The surface this binder covers on its target, a bacterial acylphosphatase, centres on a glycine-containing loop and the start of the helix that follows, where an arginine, a tyrosine and a histidine sit side by side. The binder is a helical minibinder of 87 residues. Every structure and outcome here comes from a prediction model, and no binding has been measured.

Target sequence: MQRVKLTVHGRVQGVGYRYHTQQQAQQLGLVGYVQNQSDGTVEIVAEGDAAAIQQLLSWTQQGPPAARVERVESEALAAGQPFSAFEISK

Starting binder: SEKAKEVFKEIKEKNFSPEELKEAVEELKEIIAEMSKSENFDELFEEFLEEFMEMIEAAGLSEDKFDILDDAADEFYKLYDELKKQQ

Predicted starting complex, target first:
Amino acid sequence: MQRVKLTVHGRVQGVGYRYHTQQQAQQLGLVGYVQNQSDGTVEIVAEGDAAAIQQLLSWTQQGPPAARVERVESEALAAGQPFSAFEISK
Amino acid sequence: SEKAKEVFKEIKEKNFSPEELKEAVEELKEIIAEMSKSENFDELFEEFLEEFMEMIEAAGLSEDKFDILDDAADEFYKLYDELKKQQ
């Protein structure tokens, strides 16, 4: 079990990024959240199997068709409050 | 579709309140549902989304109004997926 934070930069808000991230994470069996940030980035916190997290990270580089991802920053997180599902956070 | 373009034009030209924007989003969802009856739904939906995003960029919205339309993009994709399952 690993937990990571991804910060997605680019034209990534207003393009359905959060919905698609949720779909991808749920399909991969990951829990956590995705949230738009006031600075225009998208924050993803994902917890689960290391291979599933790598697959999510790979997908975030492209995002949905309407997105233009410039870069994704990845940071390992310590264990914290448990997640039960992957949710879109406001 | 021409109906969606009219809604986008109104959002850009009229200073909609947040409540009026939410009503426009519901109208746009109805338009998406009509598109689902067409053989080229996928192409129509993709065009709809491109125009929607162009409208958001052009409209110069305050943060609260942008948030409403940003949430709507997620709702449009969810609706599209649900309608595809019905085909």

The target's loop runs from Q13 to G16, and its helix carries R18, Y19 and H20. Mutations are always in the binder, and each step is built on the running best and compared with it.

Q: What happens with D71R and Y77V, both in binder helix 4?

A: The design ranks lower and is set aside. Beforehand, D71 forms salt bridges with target R18 and K90, while Y77 rests against target G16, Y19 and H20. Afterwards, the model cannot place the binder reliably. Charge repulsion, loss of the ring, or both could be responsible.

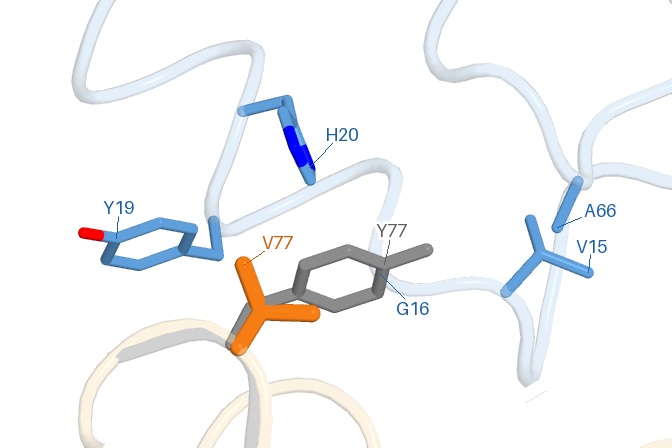
Y77V, overlaid on the earlier pose, with the old side chain gray, the new one orange and target residues including G16, Y19 and H20 blue. Here and below, any dashes link polar atoms that lie close in one sampled model; a bond that most other predictions lack is treated as absent in the text.

Q: How about D74S, in the same helix?

A: By the model, binding is less likely. D74 lies against target R18 and Y19, pairing with the arginine's charge and hydrogen bonding to the tyrosine's backbone. With serine the pose is uncertain, probably because a short, neutral side chain cannot do both jobs.

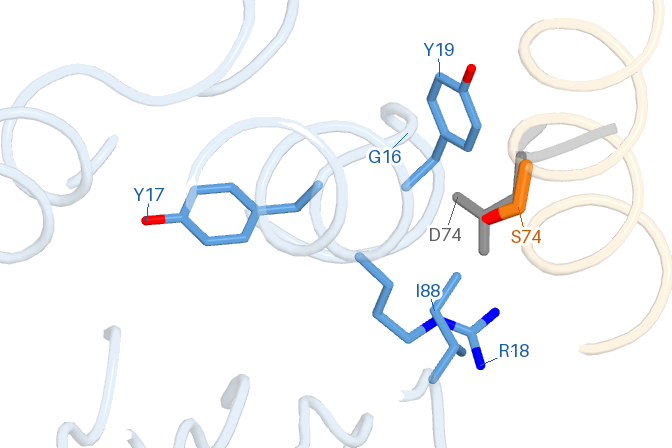
D74S beside target R18 and Y19.

Q: What does Y77R do?

A: It ranks lower, and no dependable pose emerges. Arginine is long, but it seems a poor substitute for an aromatic ring lying against target G16, Y19 and H20.

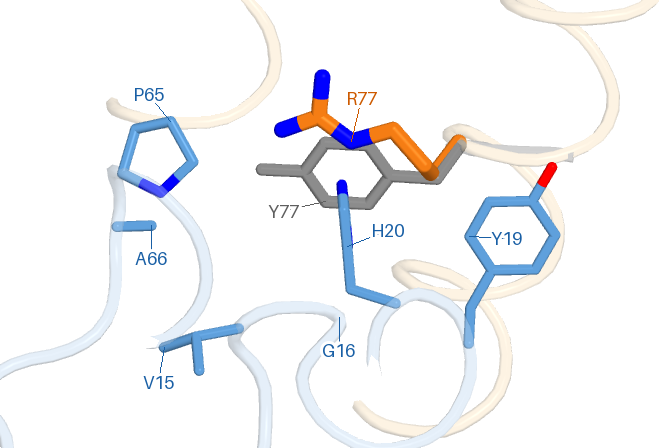
Y77R, overlaid on the earlier pose, near target G16, Y19 and H20.

Q: Suppose D74S comes with K78S, one turn further along?

A: This pair also ranks below the starting design. It removes both the acid facing target R18 and the lysine chain leaning on target Y19, and the binder's placement becomes unclear. Since D74S is unfavorable alone, we cannot tell what K78S contributes.

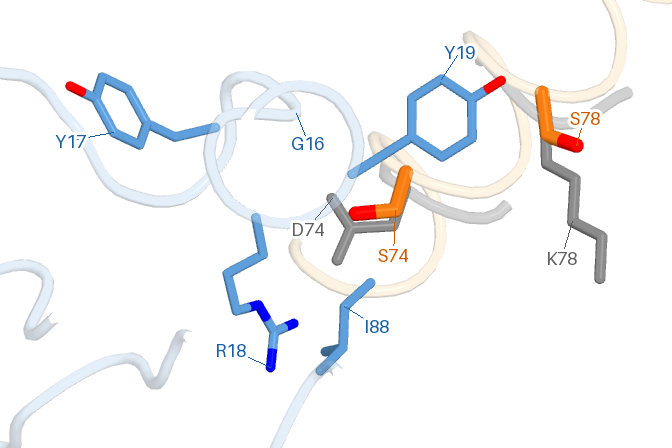
D74S and K78S with target R18 and Y19.

Q: Where do D70T and D71Y, neighbours in helix 4, leave the design?

A: Less likely to bind, according to the model. D70 sits against target G14, hydrogen bonds to its backbone and to target N36, and joins D71 in pairing with target R18. The variant has no trustworthy pose. Lost charge or added bulk might explain that, but the two mutations cannot be separated.

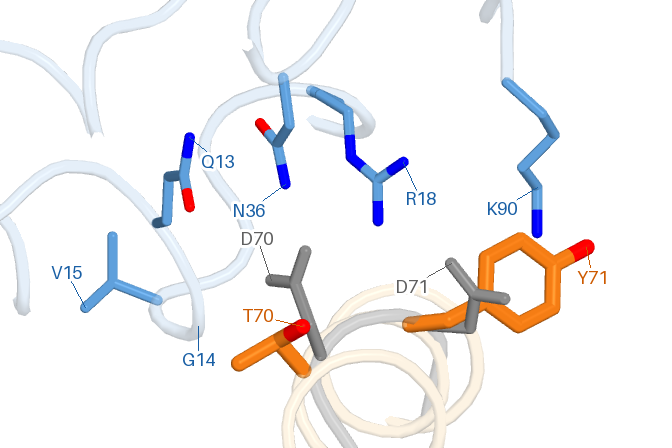
D70T and D71Y, overlaid on the earlier pose, among target G14, R18, N36 and K90.

Q: What follows from two charge reversals, E50K in helix 3 and E63R in helix 4?

A: The design ranks higher and becomes the running best, keeping both. Neither glutamate holds a lasting contact with the target, nor does K50. R63, however, hydrogen bonds to target Q13, while binder D71 loses its salt bridge to target K90. Arginine's long reach to the glutamine plausibly helps, though neither mutation is tested alone.

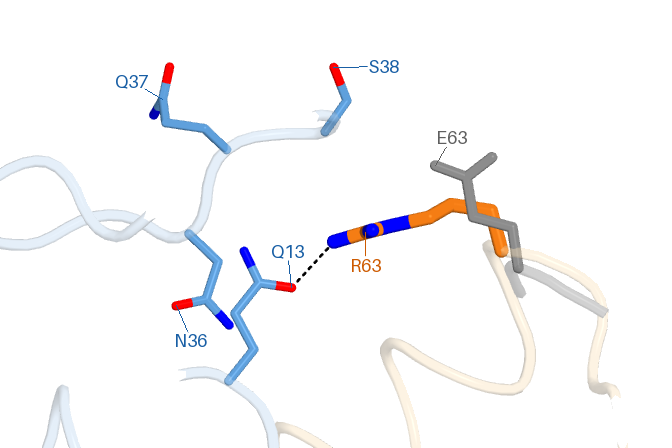
E63R near target Q13, N36, Q37 and S38.

Q: Now take D70L with D74R. Which way does it go?

A: It ranks far lower. Both aspartates pair with target R18 and hydrogen bond to the target's backbone, and without them the model finds no convincing arrangement. Leucine's side chain cannot hydrogen bond, and arginine may repel R18, so either could contribute.

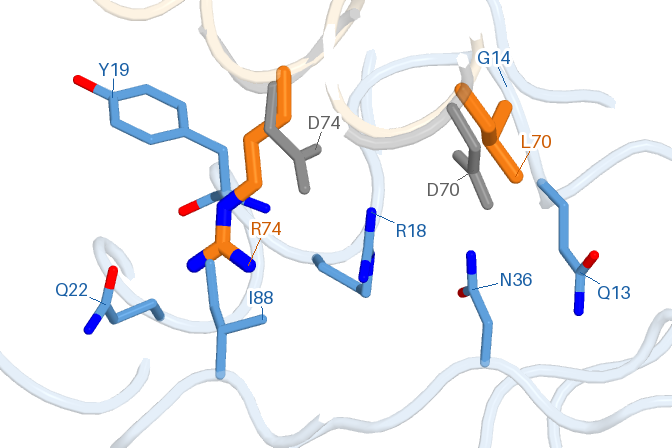
D70L and D74R, overlaid on the earlier pose, with target G14, R18, Y19 and N36.

Q: What about I56Q, in helix 3?

A: The ranking is about the same, so I56 stays. The isoleucine has no persistent target contact, and glutamine only grazes target G14. Binder D71 regains its salt bridge with target K90, to no evident benefit.

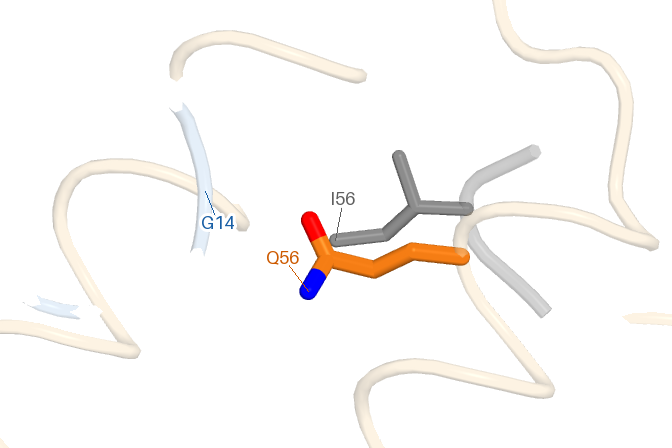
I56Q beside target G14.

Q: D70E keeps the charge and adds one carbon. How does it fare?

A: The model rates it less likely to bind. D70 nestles against target Q13 and G14 while bonding to the G14 backbone, R18 and N36; with glutamate, the pose is in doubt. Charge alone is evidently insufficient, and space here may be tight.

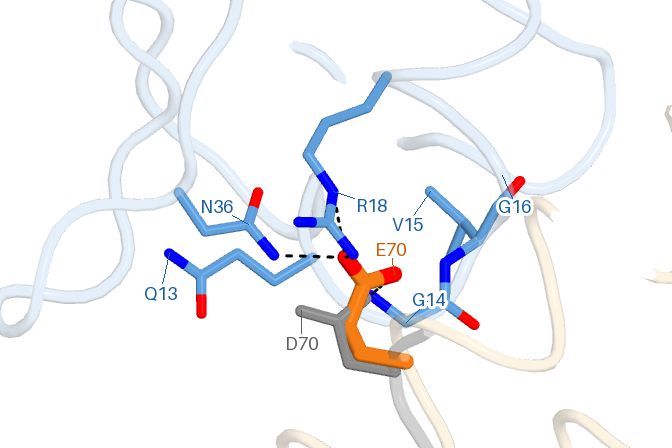
D70E among target Q13, G14, R18 and N36.

Q: What comes of V7I in helix 1 together with A73T in helix 4?

A: The design ranks far higher, and both mutations enter the running best. Position 7 makes no sustained target contact before or after. A73 brushes target G14 and G16, whereas T73 brushes V15 and G16. These faint contacts do not explain so large a gain, and neither mutation can claim it alone.

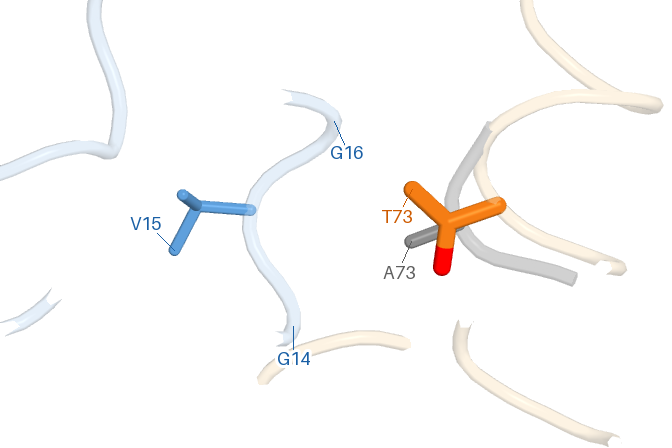
A73T alongside target G14, V15 and G16.

Q: And if the next mutation is D70A?

A: Binding becomes more likely, by the model, and this is the new running best. Alanine gives up the aspartate's contacts with target G14 and N36 and its salt bridge to target R18, keeping only a backbone hydrogen bond to R18. Meanwhile binder T73 settles against target G14 and V15 and hydrogen bonds to the G14 backbone. The smaller residue may let threonine take over at the loop, so the benefit could depend on T73.

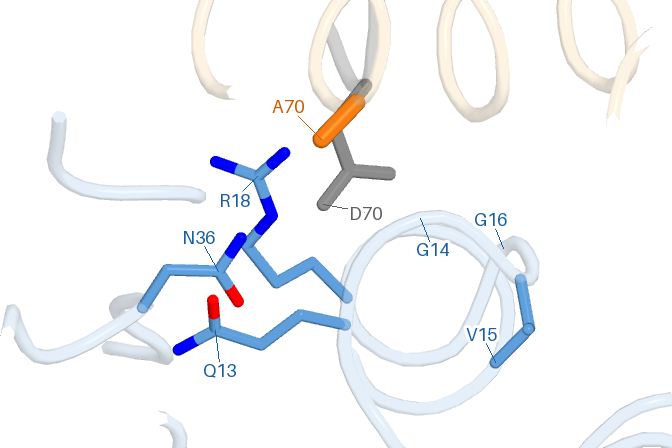
D70A with target G14, V15, R18 and N36.

Q: How does the design respond to Y77S with K78F?

A: It drops far down the ranking. F78 touches target Y19 as the lysine does, but S77 keeps only Y19, losing target G16 and H20. Binder T73 also shifts its hydrogen bond from the backbone of target G14 to that of G16. Losing the ring at 77 is a likely cause, consistent with Y77R, although K78F may share the blame.

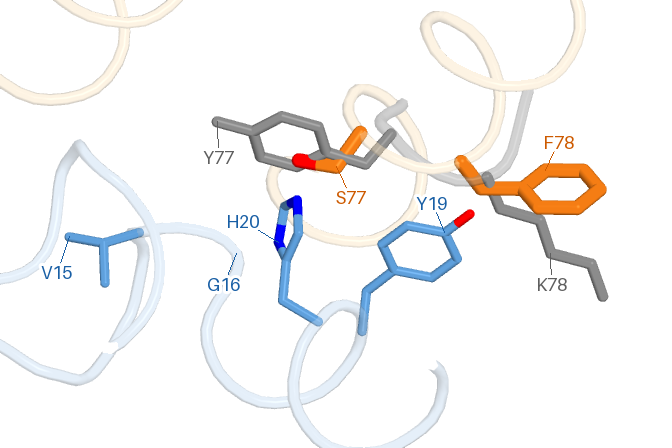
Y77S and K78F near target G16, Y19 and H20.

Q: What is the effect of D74F?

A: The model finds the design far less likely to bind. Phenylalanine lies against target Y19 and I88, but the salt bridge to R18 and the hydrogen bond to the Y19 backbone disappear. Binder T73 also loses its hold on target G14 and V15. Hydrophobic contact apparently cannot replace the aspartate's polar bonds.

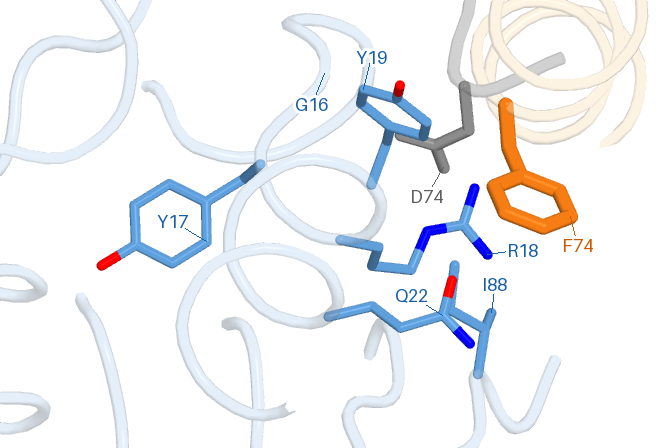
D74F beside target R18, Y19 and I88.

Q: Where does A70Y land?

A: Far below the running best. Tyrosine presses against target Q13 and G14, and the backbone hydrogen bond to target R18 goes. Binder F66 loses contact with Q13, and binder T73 loses its bond to G14. The ring seems to crowd its neighbours away from the loop.

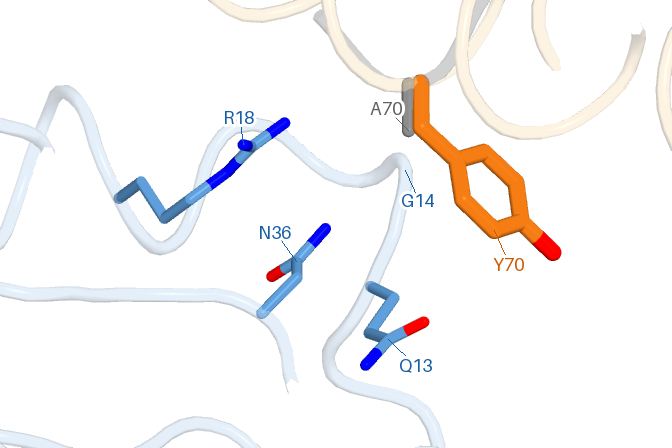
A70Y among target Q13, G14, R18 and N36.

Q: Back in helix 3, what does I56L change?

A: Its rank is essentially unchanged, and it is not kept. Leucine skims target G14 just as isoleucine does. Binder R63 gains a contact with target S38, without apparent advantage.

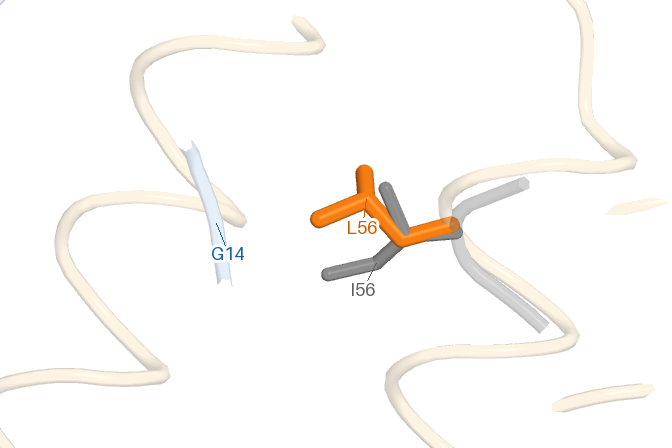
I56L next to target G14.

Q: And a small polar residue there, with I56S?

A: It ranks about level with the running best, which stays in place. Serine loses the faint contact with target G14, suggesting that this contact matters little.

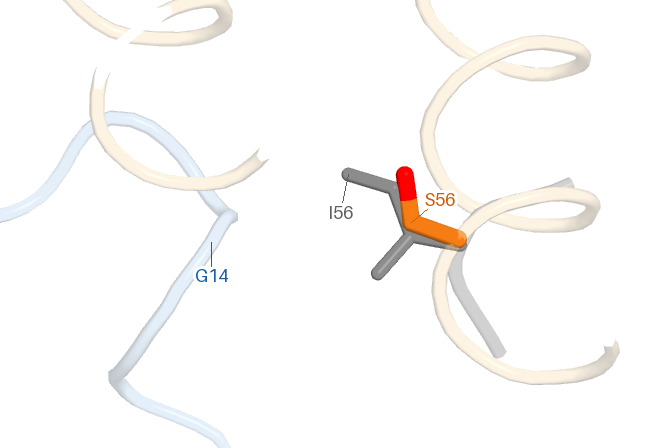
I56S with target G14.

The best design overall comes from the D70A step and carries V7I, E50K, E63R, D70A and A73T. It ranks far higher than the start, and its interface is predicted with confidence.

Final binder: SEKAKEIFKEIKEKNFSPEELKEAVEELKEIIAEMSKSENFDELFEEFLKEFMEMIEAAGLSRDKFDILADATDEFYKLYDELKKQQ

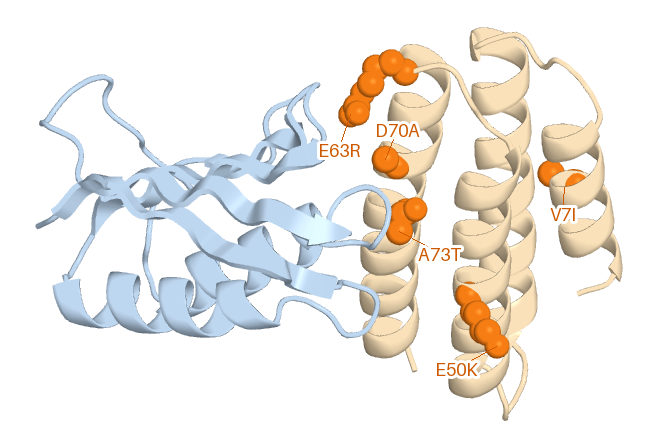
The whole final complex, with the target pale blue, the binder pale orange and side chains that differ from the start as orange spheres.

So what does this target want? The predictions favor a helix laid along its loop and the adjoining helix, with an aspartate at binder position 74 for target R18 and the Y19 backbone, and a tyrosine at 77 spanning target G16, Y19 and H20. They also favor a small alanine at 70 alongside a threonine at 73 that hydrogen bonds to the backbone of target G14.

Around that core, binder R63 and F66 meet target Q13, D71 pairs with target R18, and K78 and D81 flank target Y19. From helix 3, M53 covers target V15 and A66, and E57 pairs with target R11. No step isolates the worth of these residues, while position 56 tolerates every replacement tried. By the predictions, the things to avoid are removing the acid at 74, giving up the ring at 77, and putting a long or bulky side chain at 70.